The target is a DNA-binding response regulator of the NarL/FixJ family from Actinomycetes, possibly a single domain of it.

Target sequence: MRGKGPSSAVAVHVAVVDPLPMFQQGVATVLAAAGYAVEEPADVLAWVRRDSRVVVLLTLGGEREWDLLGQLRGKEPAPAVIALLEEGAPVGLGVRAVRAGARSVLWRQVTAGALRRTVDATVDGQAVLPSVVAAALAAGTPTTAGRQSRLSEEQLSWLRRLAVGVTVAQLADDVGYSERAMYRLLHAVYQEMGVRTRVQAIMQAQDSGWLRPETGGPTAGPPGRG

Starting nanobody binder, numbered sequentially along the chain: EVQLVESGGGVVQPGGSLRLSCAASGFTLSDHAMYWYRQAAGIERELIASIYSDGSLYYVDSVKGRFTISRDNSENTMYLQMNSLRAEDTGLYYCAALIRSGSPSRIYKIYWGQGTLVTVSS

Here is the predicted structure of the unmutated complex.
Amino acid sequence: MRGKGPSSAVAVHVAVVDPLPMFQQGVATVLAAAGYAVEEPADVLAWVRRDSRVVVLLTLGGEREWDLLGQLRGKEPAPAVIALLEEGAPVGLGVRAVRAGARSVLWRQVTAGALRRTVDATVDGQAVLPSVVAAALAAGTPTTAGRQSRLSEEQLSWLRRLAVGVTVAQLADDVGYSERAMYRLLHAVYQEMGVRTRVQAIMQAQDSGWLRPETGGPTAGPPGRG
Amino acid sequence: EVQLVESGGGVVQPGGSLRLSCAASGFTLSDHAMYWYRQAAGIERELIASIYSDGSLYYVDSVKGRFTISRDNSENTMYLQMNSLRAEDTGLYYCAALIRSGSPSRIYKIYWGQGTLVTVSS
């Protein structure tokens, strides 16, 4: 037996925070068979205060879970968190998860082997990331954090108007550019987002939550690149 | 109080068949996910087959089409029918149950049988 999970010096406890019972059962099967103590705590913030080494598998399904990730980061000591995202999630959500405090990121449609390896590596102090998320972090690619995108607030307002059906000609007139200039400026936005078309840009922005209006005043920032 | 007892292992020639049994006590087998694992000498246990409470099944590729997992709820027993046995199927076979308990916080515990030896001799 290649070992029963972590070293015998310190028992490792894994919390599974996910809304789907069949997913919880699948994760528990894999990890318990590997020797991990697996739990579904009622209150994971209280649970991580235990005096044992802990890992939290946290599915980031909504803003409540994103808030929870931030609260876990604030614990002393902060637990190791593996963030779970739906396969097909925008890469920027993976970047956001790491910046919010996750040590590792996994697509939720994971094999038993990949799950086991990610937990083992995270316990050992390593970070396991999908290659596209790692590449985005290294390149400084804009996140989907909503409040800290690399696109300027002005560029985000352009996408919001296009998303509700404003034409490029109408947008150009509204913001004081020629139509030709507006196409050039939007092309730069598309390049920054890593997409080629207006439809792709709107879809990515919707999936990333960027189309929600900001509540604060306007922010003057350079058009982001990279 | 939870116990799993395997039986039915033995020596068989390649191409032969065996049926393993896993008798469960202390819980209702059909309410939980149940598993067969195999351990060859010097290698960690590997999952080979699963039956879930809803009756759905899973097999690893190396046994698919040759092994069949089933259960008899009236006898609280799980089975593994092993056909077309190969030398590489030799090993100690374990049944396992994943039992979820507790409220409001829930804890998973895996229970193992003692294992039954299958030897496929050339």

All structures and binding outcomes described here are computational predictions, and none has been checked by experiment.

## Trial 1: Arg100

The binder receives lysine in place of Arg100, a CDR3 residue that forms a salt bridge with target Glu40. The variant is predicted to bind more weakly than the starting design, which remains the parent, the design on which the next trial builds.

No reliable binding pose emerges. Since lysine keeps the positive charge, the salt bridge may depend on the reach and broad hydrogen-bonding group of arginine.

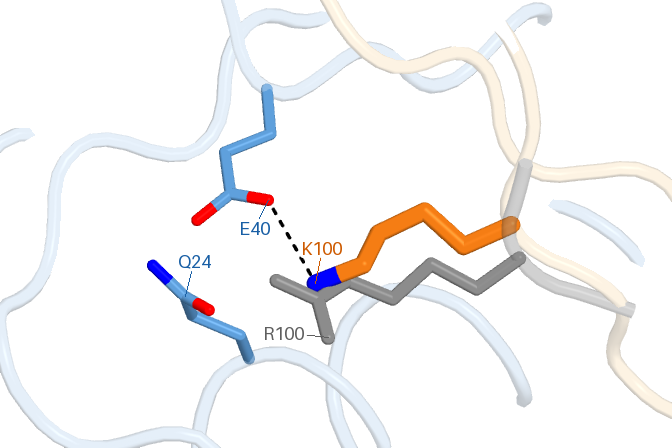
Lysine (orange) in place of binder Arg100 (gray), with target Gln24 and Glu40 in blue. Only one of the repeated predictions is pictured each time, with dashes for its possible hydrogen bonds; the discussion ignores those that don't recur across predictions.

## Trial 2: Leu29

This trial puts phenylalanine in place of Leu29, a residue of the binder's CDR1 with no consistent target contact. The mutation is predicted to be neutral and is not kept.

Phe29 makes no lasting contact either, which probably explains the tolerance. Binder Arg106 loses its salt bridge to target Glu40 at no evident cost.

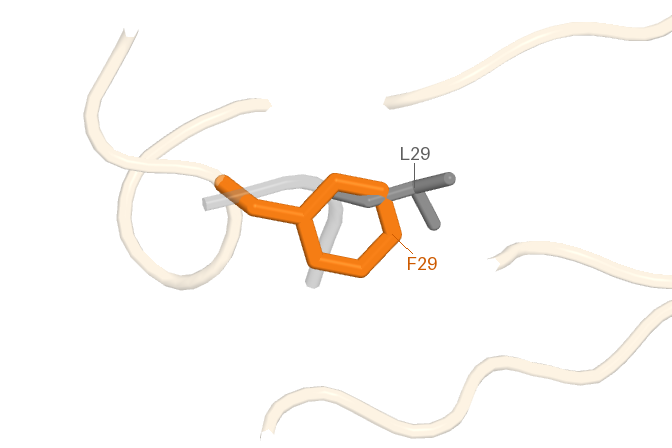
Phenylalanine in place of binder Leu29, with no target residue near enough to be drawn.

## Trial 3: Leu98

Lysine is introduced in place of Leu98, which extends from CDR3 onto Ala28 and Thr29 of a target helix. Predicted affinity is far lower, and the parent stands.

The variant cannot be placed on the target with confidence. A likely reason is that this small, uncharged patch offers nothing to compensate for burying a charge.

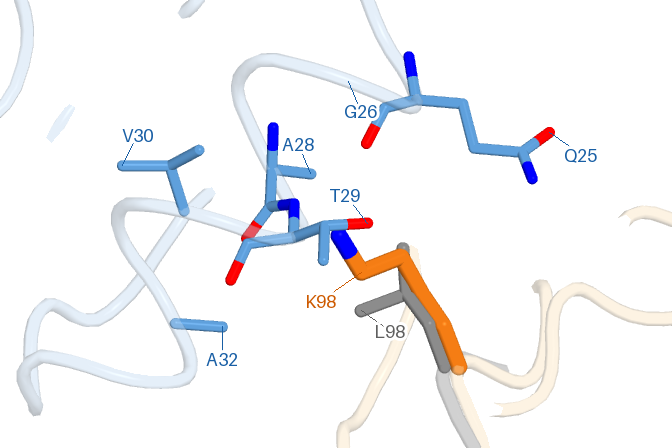
Lysine in place of binder Leu98, superimposed on the parent's pose, near target Gln25, Ala28, Thr29 and Ala32.

## Trial 4: Arg106 and Ile107

Two CDR3 mutations come together: tyrosine in place of Arg106 and valine in place of Ile107. Arg106 meets target Glu40 through packing, a salt bridge and a hydrogen bond between backbones, while Ile107 rests on target Glu39. The pair is predicted to be beneficial, and this variant becomes the parent.

Tyr106 keeps the packing and the backbone bond, and Val107 still lies against Glu39. The salt bridge from position 106 thus appears dispensable. The contacts do not explain the gain, and neither mutation can be credited alone.

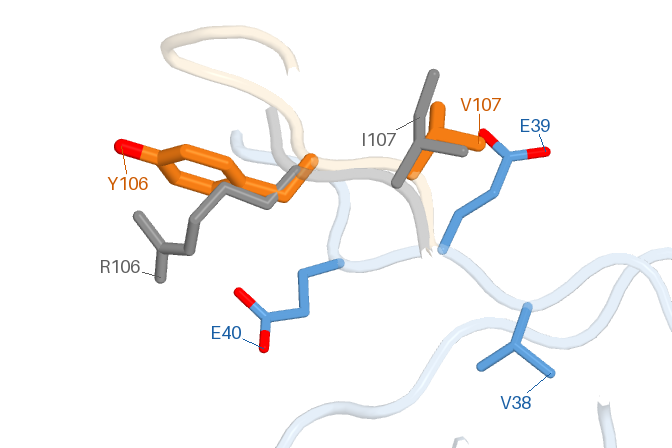
Tyrosine in place of binder Arg106 and valine in place of Ile107, beside target Val38, Glu39 and Glu40.

## Trial 5: Tyr52

In CDR2, methionine goes in place of Tyr52, whose ring lies against target Met22 and Gln25 in the parent. The mutation is predicted to stabilize the complex and is carried forward.

Met52 only grazes Gln25, so added contact does not account for the result. A slimmer, flexible side chain may let the rest of the binder settle more easily.

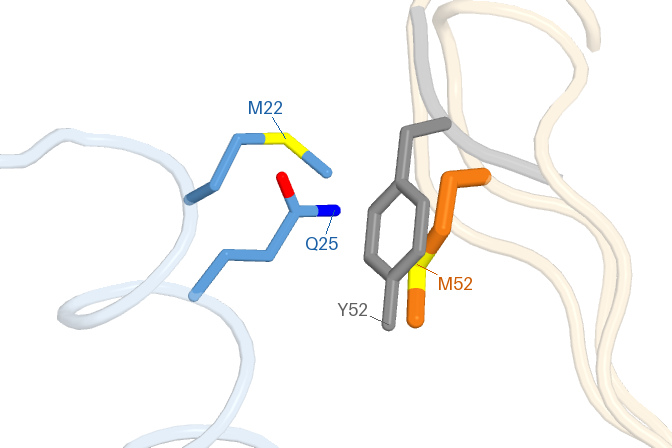
Methionine in place of binder Tyr52, with target Met22 and Gln25.

## Trial 6: Tyr106

Asparagine is tried in place of Tyr106, the binder residue that leans on target Glu40 and hydrogen-bonds to its backbone. The variant is predicted to bind much more weakly and is set aside.

Its pose is uncertain. Asparagine could in principle make the same backbone bond, so the loss probably lies in the side chain: both arginine and tyrosine offer Glu40 a longer packing surface.

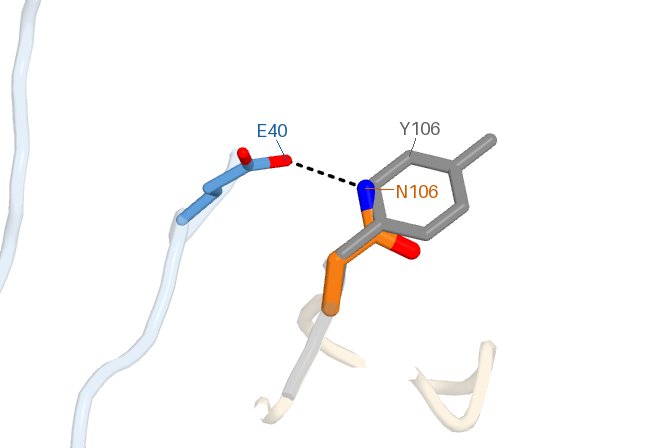
Asparagine in place of binder Tyr106, next to target Glu40.

## Trial 7: Leu98 and Ile110

CDR3 receives glycine in place of Leu98 and valine in place of Ile110. The leucine covers target Ala28 and Thr29, and the isoleucine covers target Ala32 and Ala33, one helical turn along. Together the mutations are predicted to be strongly deleterious, and neither is kept.

No well-defined complex results. Both remove nonpolar bulk from the same helix face, and glycine may also loosen the loop, but this trial cannot separate their effects.

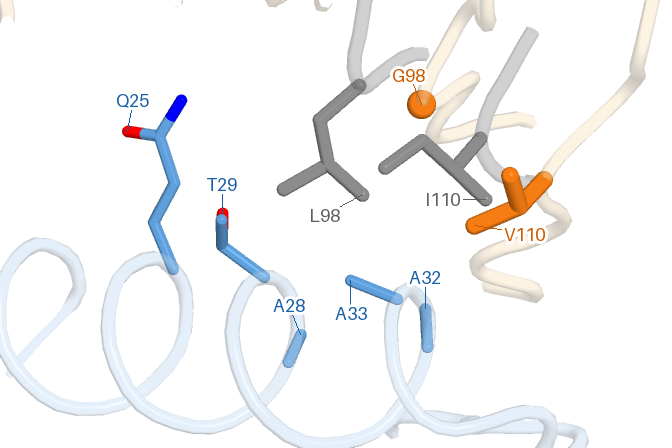
Glycine in place of binder Leu98 and valine in place of Ile110, near target Ala28, Thr29, Ala32 and Ala33.

## Trial 8: Leu98

Here the binder carries asparagine in place of Leu98, its contact with target Ala28 and Thr29. The mutation is predicted to destabilize the complex greatly, leaving the parent unchanged.

The modelled arrangement is too doubtful to show new contacts. Asparagine is roughly leucine-shaped but polar, which suggests that the site needs a hydrophobic side chain.

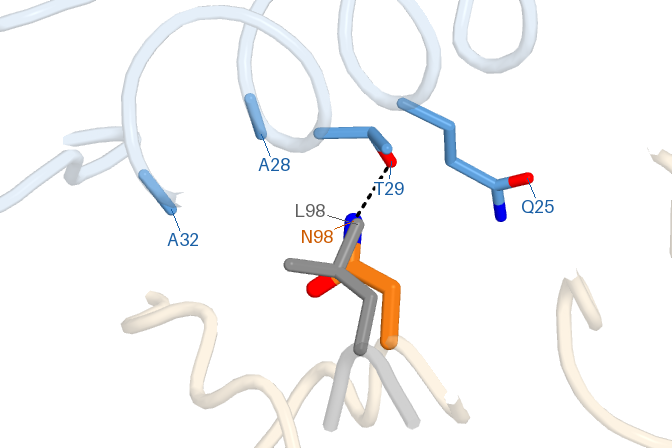
Asparagine in place of binder Leu98, with target Gln25, Ala28, Thr29 and Ala32.

## Trial 9: Leu98

Valine in place of Leu98 alters the same binder contact with target Ala28 and Thr29. Predicted affinity is much lower than the parent's, and the variant is dropped.

Again there is no dependable pose. Hydrophobicity alone seems insufficient: valine is shorter, branches closer to the backbone and may fail to reach the helix.

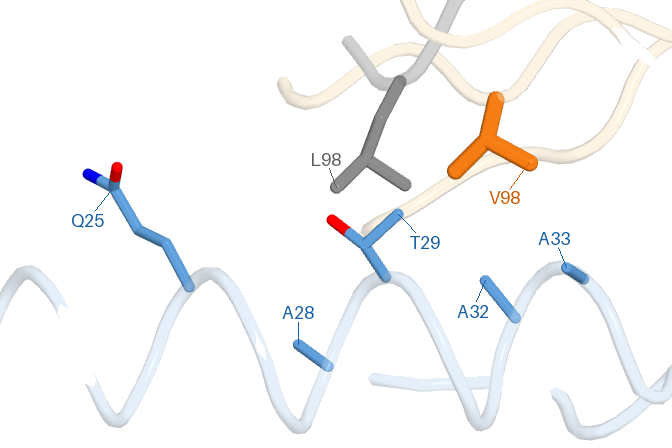
Valine in place of binder Leu98, near target Gln25, Ala28, Thr29, Ala32 and Ala33.

## Trial 10: Tyr108

This trial sets serine in place of Tyr108 in CDR3. The parent's tyrosine sits against target Ala28, Val38 and Glu40, hydrogen-bonds to Glu40 and pairs its backbone with that of Val38. The mutation is predicted to be very harmful and is not adopted.

The binder's position becomes unclear. The ring spans the target's helix and neighboring strand, and serine probably leaves a gap between them.

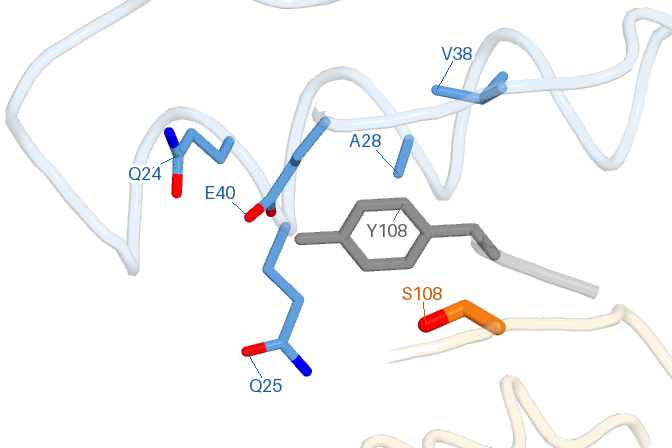
Serine in place of binder Tyr108, overlaid on the parent's pose, near target Ala28, Val38 and Glu40.

## Trial 11: Ile110

The binder takes tyrosine in place of Ile110, which contacts target Ala32 and Ala33. This variant is predicted to bind far more weakly, so the parent is retained.

No convincing binding mode is found. The two alanines allow a close approach to the helix, which may leave too little room for an aromatic ring.

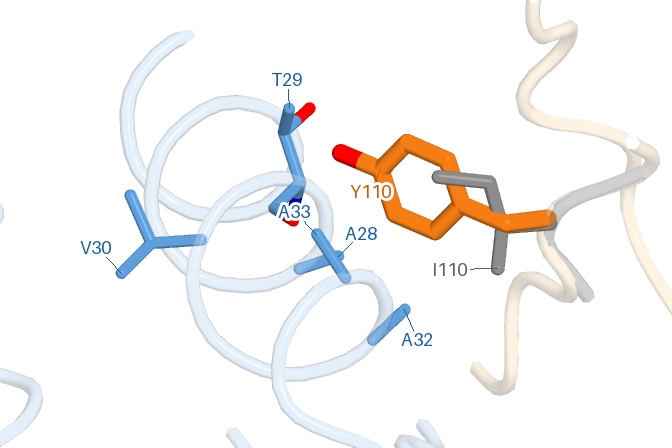
Tyrosine in place of binder Ile110, superimposed on the parent's pose, near target Thr29, Ala32 and Ala33.

## Trial 12: Tyr108

Arginine stands in place of Tyr108, the binder's link to target Ala28, Val38 and Glu40. The mutation is predicted to be highly deleterious and is discarded.

Although arginine might pair with Glu40, no trustworthy pose supports this. Taken with the serine result, the outcome suggests that length and charge cannot replace a flat ring against Ala28 and Val38.

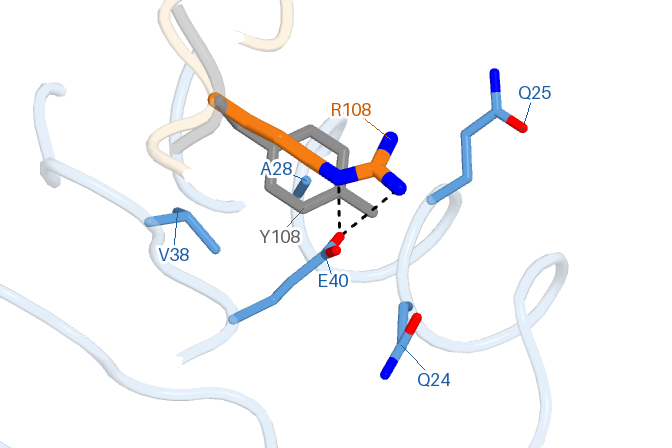
Arginine in place of binder Tyr108, near target Ala28, Val38 and Glu40.

## Trial 13: Tyr35

In CDR1, serine is put in place of Tyr35, which presses against target Thr29 and hydrogen-bonds to it. The variant is predicted to bind much more tightly and becomes the parent.

Ser35 makes only marginal contact with Thr29, and the gains appear elsewhere. Binder Tyr37, in the framework, now lies against Thr29 and hydrogen-bonds to its backbone, while binder Met52 closes onto target Gln25. Despite its own contacts, the bulky Tyr35 may have held the helix away from these residues.

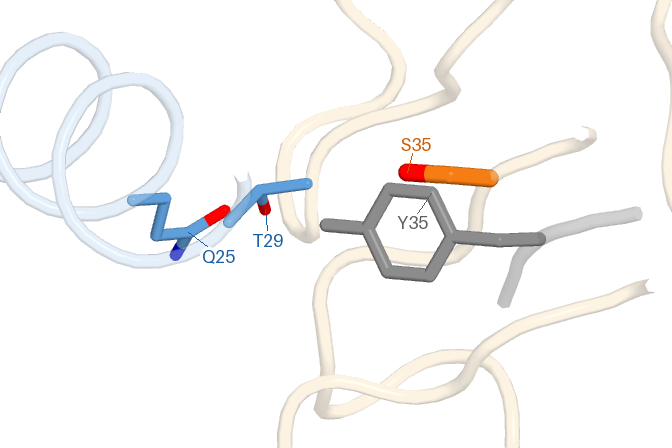
Serine in place of binder Tyr35, with target Gln25 and Thr29.

## Trial 14: Ser105 and Val107

CDR3 takes leucine in place of Ser105 and tyrosine in place of Val107. Ser105 touches target Pro41 and hydrogen-bonds to the backbone of target Ala42, and Val107 rests on target Glu39. The pair is predicted to destabilize the complex severely and is not kept.

Leu105 still meets Pro41 but lacks the hydrogen bond, and Tyr107 merely brushes target Val38 and Glu39. Binder Pro104 also loses contact with Ala42. The missing hydroxyl, the added bulk or both may unseat this stretch of the loop.

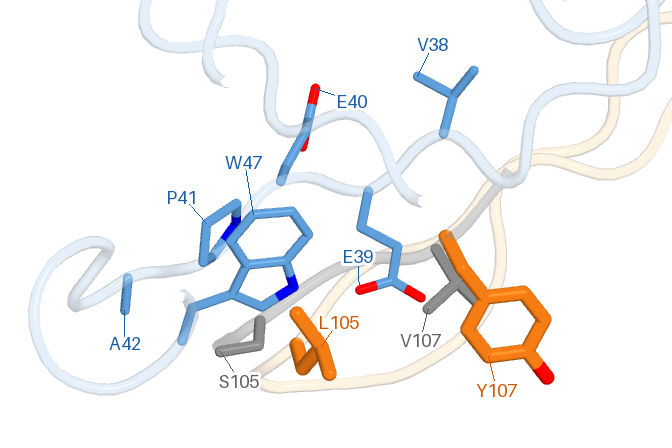
Leucine in place of binder Ser105 and tyrosine in place of Val107, along target Val38 to Ala42.

## Trial 15: Ile110

Valine in place of Ile110 is now tested alone, shortening the binder side chain that covers target Ala32 and Ala33. Predicted affinity is lower, and the parent stays.

Val110 retains only the Ala32 contact, and binder Tyr37 no longer packs against target Thr29. Isoleucine's extra carbon apparently helps seat the helix.

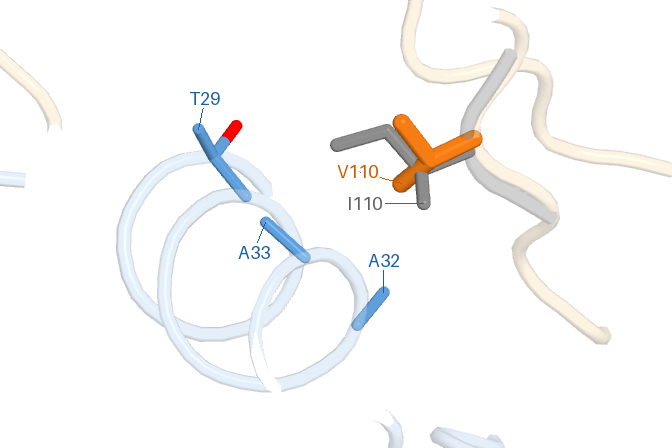
Valine in place of binder Ile110, with target Thr29, Ala32 and Ala33.

## The resulting design and the target's preferences

The best design comes from trial 13 and differs from the start by Ser35, Met52, Tyr106 and Val107. Its predicted affinity is far higher than that of the starting nanobody, and its interface is modelled with confidence.

Final sequence: EVQLVESGGGVVQPGGSLRLSCAASGFTLSDHAMSWYRQAAGIERELIASIMSDGSLYYVDSVKGRFTISRDNSENTMYLQMNSLRAEDTGLYYCAALIRSGSPSYVYKIYWGQGTLVTVSS

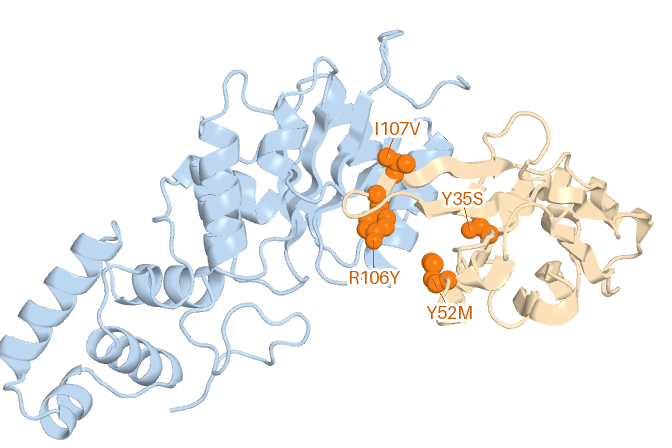
The final complex, with the target in pale blue, the binder in pale orange and the mutated side chains as orange spheres.

The predictions favor a binder that grips both the target helix from Met22 to Ala33 and the target strand and loop from Val38 to Ala42. Against the helix, they favor closely fitted aliphatic side chains: leucine at binder position 98 and isoleucine at 110. A small residue at 35 appears to let binder Tyr37 engage target Thr29, and methionine is preferred to tyrosine at 52. Around these, binder Ser53 hydrogen-bonds to target Gln25, binder Trp112 covers target Ala33, and binder Glu44 forms a salt bridge with target Arg116, although no trial tests these three.

Along the strand, the favored binder pairs its backbone through positions 106 and 108, with a large side chain at 106 and a tyrosine at 108 that also reaches the helix. It keeps Arg100 for target Glu40, Ser105 for the backbone of target Ala42, and a compact aliphatic residue at 107.

The predictions argue against polar, charged or shorter residues at 98, lysine at 100, asparagine at 106, loss of the ring at 108, valine or tyrosine at 110, and enlarging 105 and 107 together.